The binder covers a largely helical surface of a DUF2281 domain-containing protein from Desulfobulbus. One stretch of this surface is rich in glutamate and glutamine, interspersed with leucine and phenylalanine, while another presents tryptophan, lysine, alanine and leucine. The binder is an antibody Fv.

Target sequence: MTSTAKPATIINYDILEDLALFLEQYDQLTHEIQQAQVQLDSSPALDPGSPGYEKREEWRTWLHIQIQSKQKAREKLVTALRDQHIQIENLPE

Starting design: VH: QVQLQESGPGLVKPSQTLSLTCSFSGFFSRLIDIEIGWIRQPSGKGLEWLAHIDSDDDKEYNPSLKSRLTISKDTSKNQVSLKITSVTAADTAVYFCARGGDDSKFWGSWGQGTLVTVSS VL: DIQMTQSTSSLSASVGDRVTITCRASQSPSHGLNWYQQKPGKAVKLLIYWANILQSGVPSRFSGSGSGTDYTLTISSLQQEDFATYFCQQSYNYPYTFGQGTKLEIK

All structures and outcomes described here are computed, and none rests on a measurement. Residues are numbered sequentially along each chain, without an antibody numbering scheme. The prefixes H: and L: mark the heavy and light chains, and target residues have no prefix. Each variant is made from and compared with the reference, the best design so far, which is initially the starting design.

## Variant 1: L:Y49L

The framework change L:Y49L is predicted to weaken binding. In the reference, L:Tyr49 lies against target Glu32. Leucine is shorter and lacks both ring and hydroxyl, so it may cover this polar patch less well, although the variant cannot be placed reliably on the target.

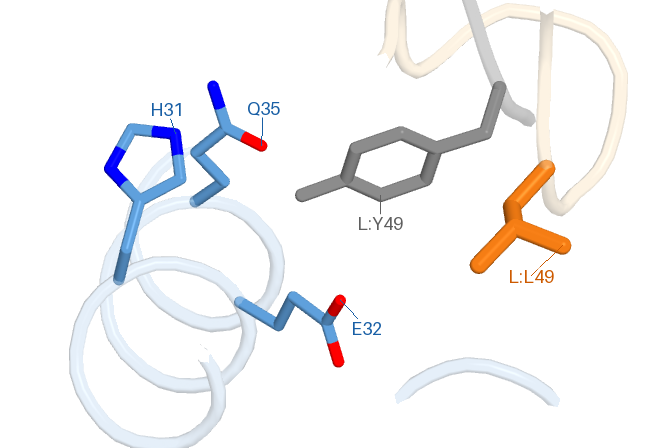
L:Y49L with target His31, Glu32 and Gln35; in the close-ups, the old side chain is gray, the new one orange and target residues blue. Each close-up shows one of several predicted models, with close polar atoms joined by dashes; only those that persist from model to model count as bonds in the text.

## Variant 2: H:G26A

With H:G26A in CDR-H1, computed binding goes down. H:Gly26 only grazes target Asp18 and Leu21, and the model with alanine is too uncertain to assign contacts. The loop may need the backbone freedom of glycine, but the contacts themselves do not explain the loss.

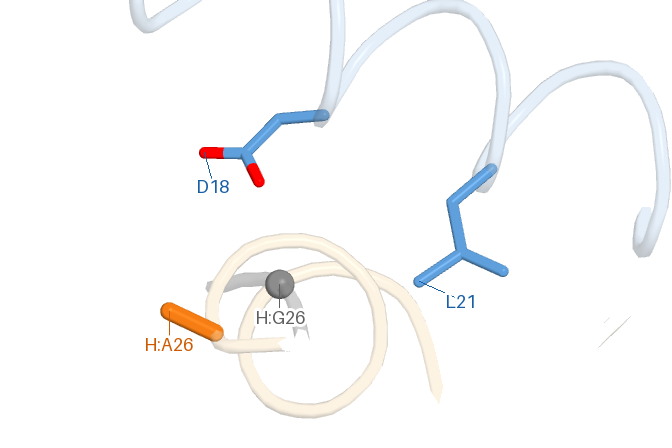
H:G26A, laid onto the reference pose, with target Asp18 and Leu21.

## Variant 3: L:W50D

The CDR-L2 variant L:W50D scores below the reference. The indole of L:Trp50 rests against target Ala36, Trp62, Gln66 and Lys70, bridging both stretches of the site. Aspartate replaces that broad surface with a small charged group, which probably leaves the space unfilled; no dependable binding mode emerges.

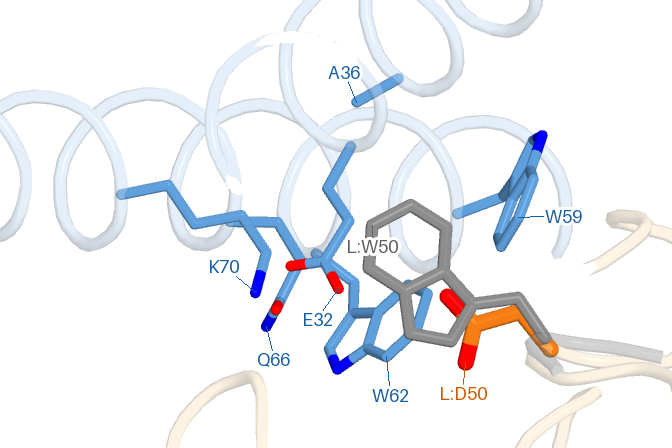
L:W50D, laid onto the reference pose, with target Glu32, Ala36, Trp59, Trp62, Gln66 and Lys70.

## Variant 4: L:I53Q

The modelled interaction gets weaker with L:I53Q, also in CDR-L2. L:Ile53 sits against target Gln35 and Gln39. Glutamine could in principle form hydrogen bonds with these amides, but the predicted complex is too uncertain to support any. Its longer, more flexible side chain may fit poorly here.

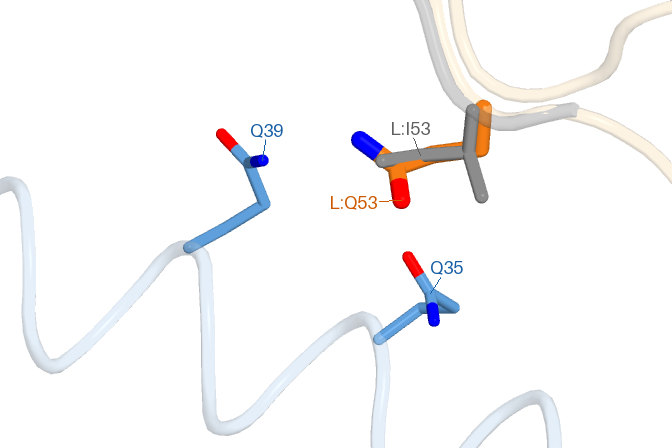
L:I53Q with target Gln35 and Gln39.

## Variant 5: L:W50M

Computed binding goes down with L:W50M. Methionine stays hydrophobic but lacks the flat ring system that L:Trp50 sets against target Trp62 and its neighbours, and its own contacts cannot be assigned with confidence. Together with the aspartate result, this suggests that shape and area matter beyond hydrophobicity.

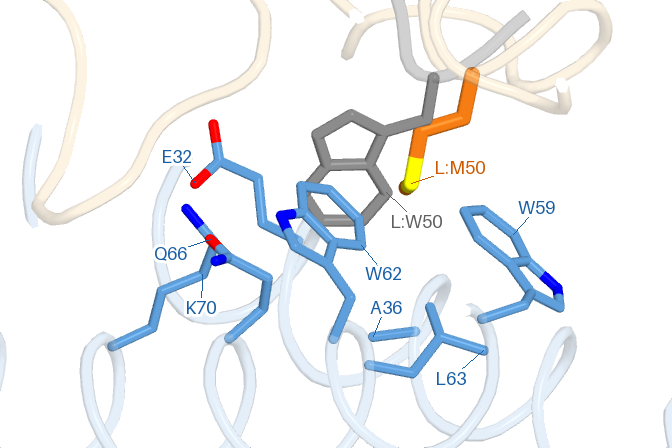
L:W50M with target Glu32, Ala36, Trp59, Trp62, Leu63, Gln66 and Lys70.

## Variant 6: H:R99N

The modelled interface deteriorates with H:R99N, at the base of CDR-H3. H:Arg99 lies against target Gln25, whereas the variant has no well-defined position on the target. Asparagine gives up both reach and positive charge, either of which could matter beside this acidic helix.

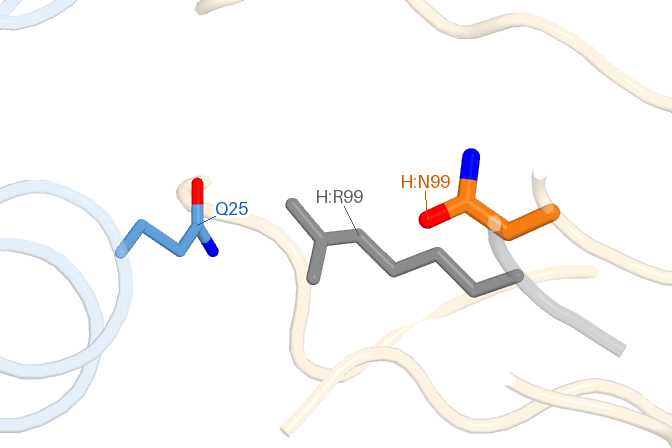
H:R99N with target Gln25.

## Variant 7: L:H31Y

L:H31Y, in CDR-L1, is predicted to weaken binding. L:His31 contacts target Trp59 in the reference. Tyrosine is also aromatic but is longer, and may not fit the same space. The modelled arrangement is too doubtful to confirm this.

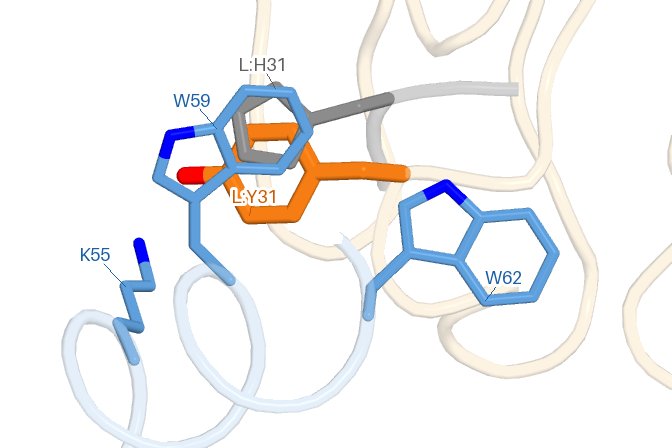
L:H31Y with target Lys55, Trp59 and Trp62.

## Variant 8: H:D56Y

The CDR-H2 variant H:D56Y scores below the reference. H:Asp56 makes only marginal contact with target Lys76, and the tyrosine variant yields no trustworthy geometry. Losing a charge attraction to the lysine is a possible cause, since such attraction does not require close packing.

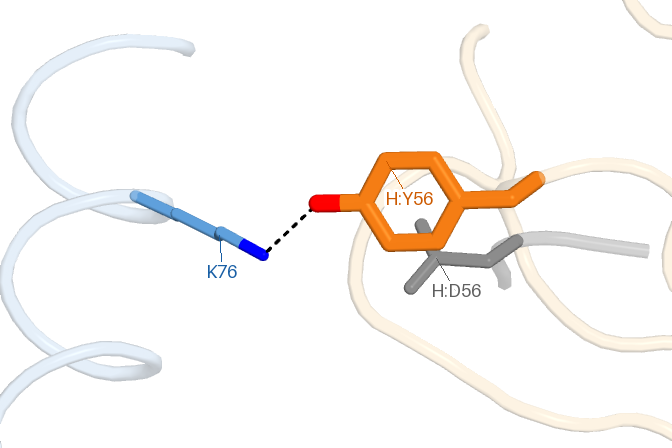
H:D56Y with target Lys76.

## Variant 9: L:Y49E

With L:Y49E, the modelled interaction gets weaker. The change removes the ring that meets target Glu32 and introduces a like charge, leaving the binding mode uncertain. Repulsion may contribute, but neutral leucine also scores below tyrosine, so loss of the phenolic side chain is the likelier common cause.

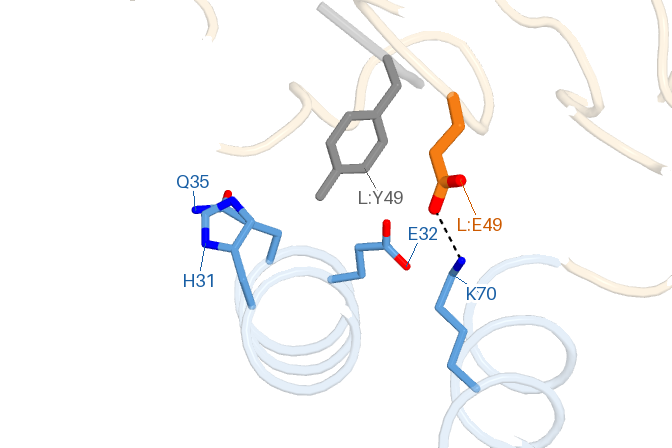
L:Y49E with target His31, Glu32, Gln35 and Lys70.

## Variant 10: L:W50N

L:W50N is predicted to weaken binding, and no reliable complex is obtained. Asparagine is probably too small to span target Ala36, Trp62, Gln66 and Lys70 as the indole does. Charged, hydrophobic and neutral polar replacements thus all score below tryptophan. The starting design remains the reference.

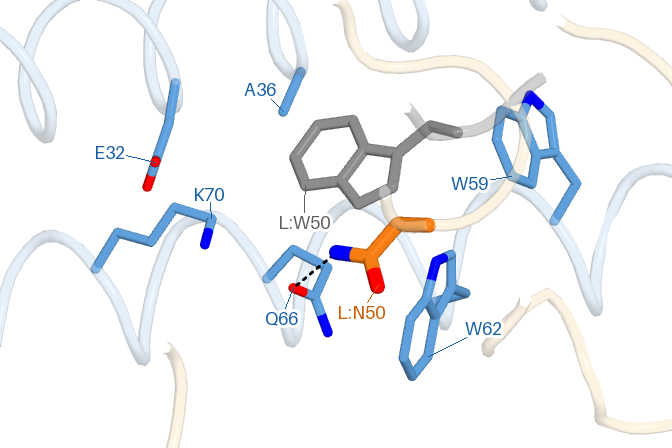
L:W50N with target Glu32, Ala36, Trp59, Trp62, Gln66 and Lys70.

## Variant 11: H:G101N

Computed binding goes up sharply with H:G101N in CDR-H3. H:Gly101 has no persistent contact with the target, whereas H:Asn101 forms hydrogen bonds with Gln25 and Glu32 and also lies against Glu32. These residues are about two turns apart on one helical face, and an amide that both donates and accepts hydrogen bonds appears well suited to linking them.

CDR-H1 adjusts as well. H:Ile32 gains a backbone hydrogen bond to Gln25 and contact with Lys76, while the contacts of H:Phe27 with Gln84, H:Leu31 with Ala80 and H:Asp33 with Lys76 loosen. This variant becomes the reference.

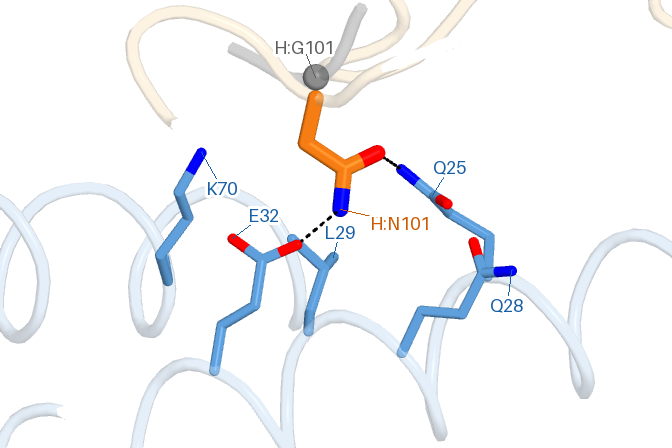
H:G101N with target Gln25, Gln28, Leu29, Glu32 and Lys70.

## Variant 12: L:G32F

The modelled interface improves when L:G32F is added in CDR-L1. L:Gly32 does not consistently reach the target, but L:Phe32 settles against Trp59 and Trp62. The gain plausibly comes from covering these large aromatic side chains with another ring. Elsewhere, H:Lys105 now meets Trp62 and L:Trp50 meets Gln35, while H:Asp103 loses a backbone hydrogen bond to Gln66. The reference now carries H:G101N + L:G32F.

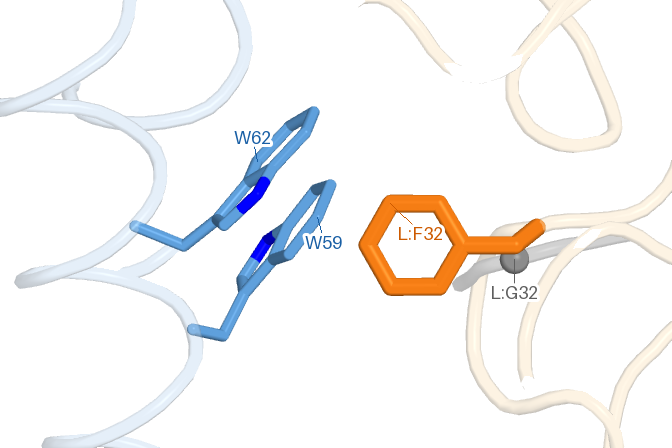
L:G32F with target Trp59 and Trp62.

## Variant 13: L:Y49R

L:Y49R scores far below the reference. In the current reference, L:Tyr49 both touches and hydrogen-bonds to target His31; arginine exchanges these contacts for a salt bridge with Glu32. The heavy chain also loses the hydrogen bond from H:Ser25 to Glu17, the backbone hydrogen bond from H:Ile32 to Gln25 and the packing of H:Ile34 against Gln25.

New contacts of H:Asp33 with Lys70, H:Asp103 with Trp62 and L:Trp50 with Gln39 do not compensate. Like leucine and glutamate, arginine seems unable to replace the tyrosine ring, despite its complementary charge. Tyrosine is retained.

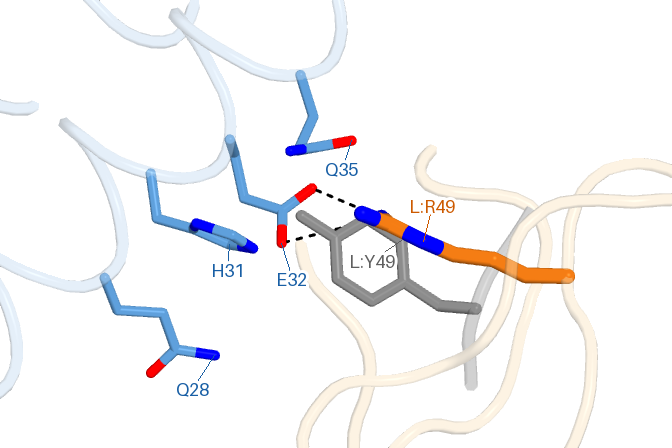
L:Y49R with target Gln28, His31, Glu32 and Gln35.

## Variant 14: H:D102Y

The modelled interaction gets much weaker with H:D102Y in CDR-H3. H:Asp102 makes a backbone hydrogen bond to target Lys70, whereas tyrosine only brushes Gln66 and Lys70. H:Ile32 loses its backbone hydrogen bond to Gln25, now simply resting against it, and its contact with Lys76. H:Asp33 also parts from Ala73.

H:Phe28 gains contact with Ala80 and L:Leu54 a backbone hydrogen bond to target His31, without offsetting the loss. The added bulk, or the missing negative charge near Lys70, may shift the loop and its neighbours. The change is not carried forward.

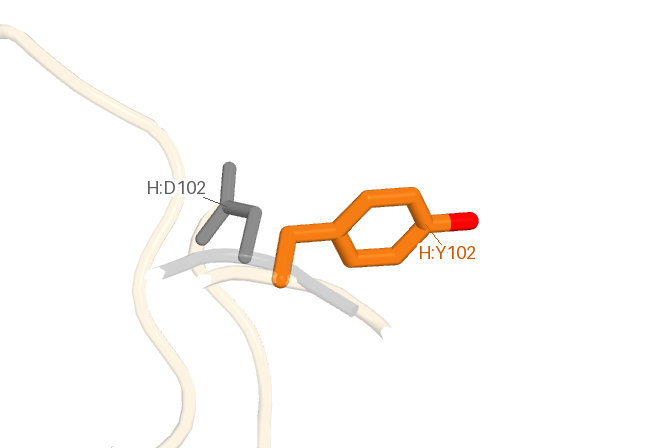
H:D102Y, with no target residue near enough to be drawn.

## Variant 15: L:I53S

L:I53S is predicted to strengthen binding. Where L:Ile53 only leans on target Gln35 and Gln39, serine hydrogen-bonds to both and stays in contact with Gln35. Nearby, L:Tyr49 gains contact with Gln35, and backbone hydrogen bonds form from L:Trp50 to Gln39 and from L:Leu54 to target His31.

Because glutamine at this position scores below isoleucine in the starting design, polarity alone seems insufficient. A short polar side chain may let CDR-L2 approach the helix more closely. The change is kept.

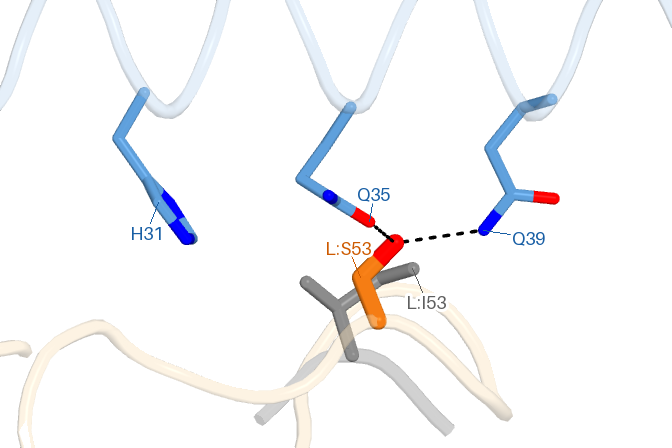
L:I53S with target His31, Gln35 and Gln39.

## Final design

The best design is H:G101N + L:G32F + L:I53S. It scores far above the starting design, and its interface is predicted with confidence.

Final sequence: VH: QVQLQESGPGLVKPSQTLSLTCSFSGFFSRLIDIEIGWIRQPSGKGLEWLAHIDSDDDKEYNPSLKSRLTISKDTSKNQVSLKITSVTAADTAVYFCARGNDDSKFWGSWGQGTLVTVSS VL: DIQMTQSTSSLSASVGDRVTITCRASQSPSHFLNWYQQKPGKAVKLLIYWANSLQSGVPSRFSGSGSGTDYTLTISSLQQEDFATYFCQQSYNYPYTFGQGTKLEIK

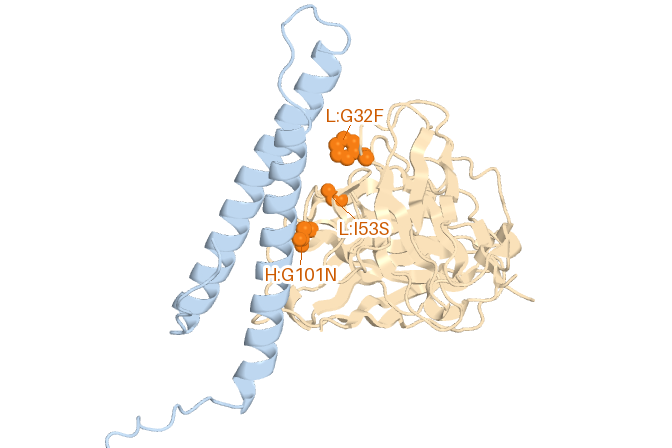
The whole final complex, with the target in pale blue, the binder in pale orange and the side chains that differ from the start as orange spheres.

## What the target wants from a binder

Along the glutamate- and glutamine-rich helix, the predictions favor compact hydrogen-bonding side chains: H:Asn101 for Gln25 and Glu32, which gives the largest computed gain, and L:Ser53 for Gln35 and Gln39. They also favor keeping the long H:Arg99 at Gln25 and the phenolic L:Tyr49 at target His31 and Gln35.

Around Trp59 and Trp62, the models prefer rings of suitable size, namely L:Trp50, L:Phe32 and L:His31. At the other end of the site, H:Phe27, H:Phe28 and H:Ile32 cover the hydrophobic patch of Phe22, Leu77, Ala80 and Leu81, although no variant tests them.

The predictions disfavor nonaromatic replacements for L:Tyr49 or L:Trp50, glutamine at light-chain position 53, alanine in place of H:Gly26, and tyrosine in place of L:His31, H:Asp56 or especially H:Asp102. Added bulk is favored at H:Gly101 and L:Gly32, where the new side chain matches the surface opposite: an amide against polar residues and an aromatic ring against tryptophans.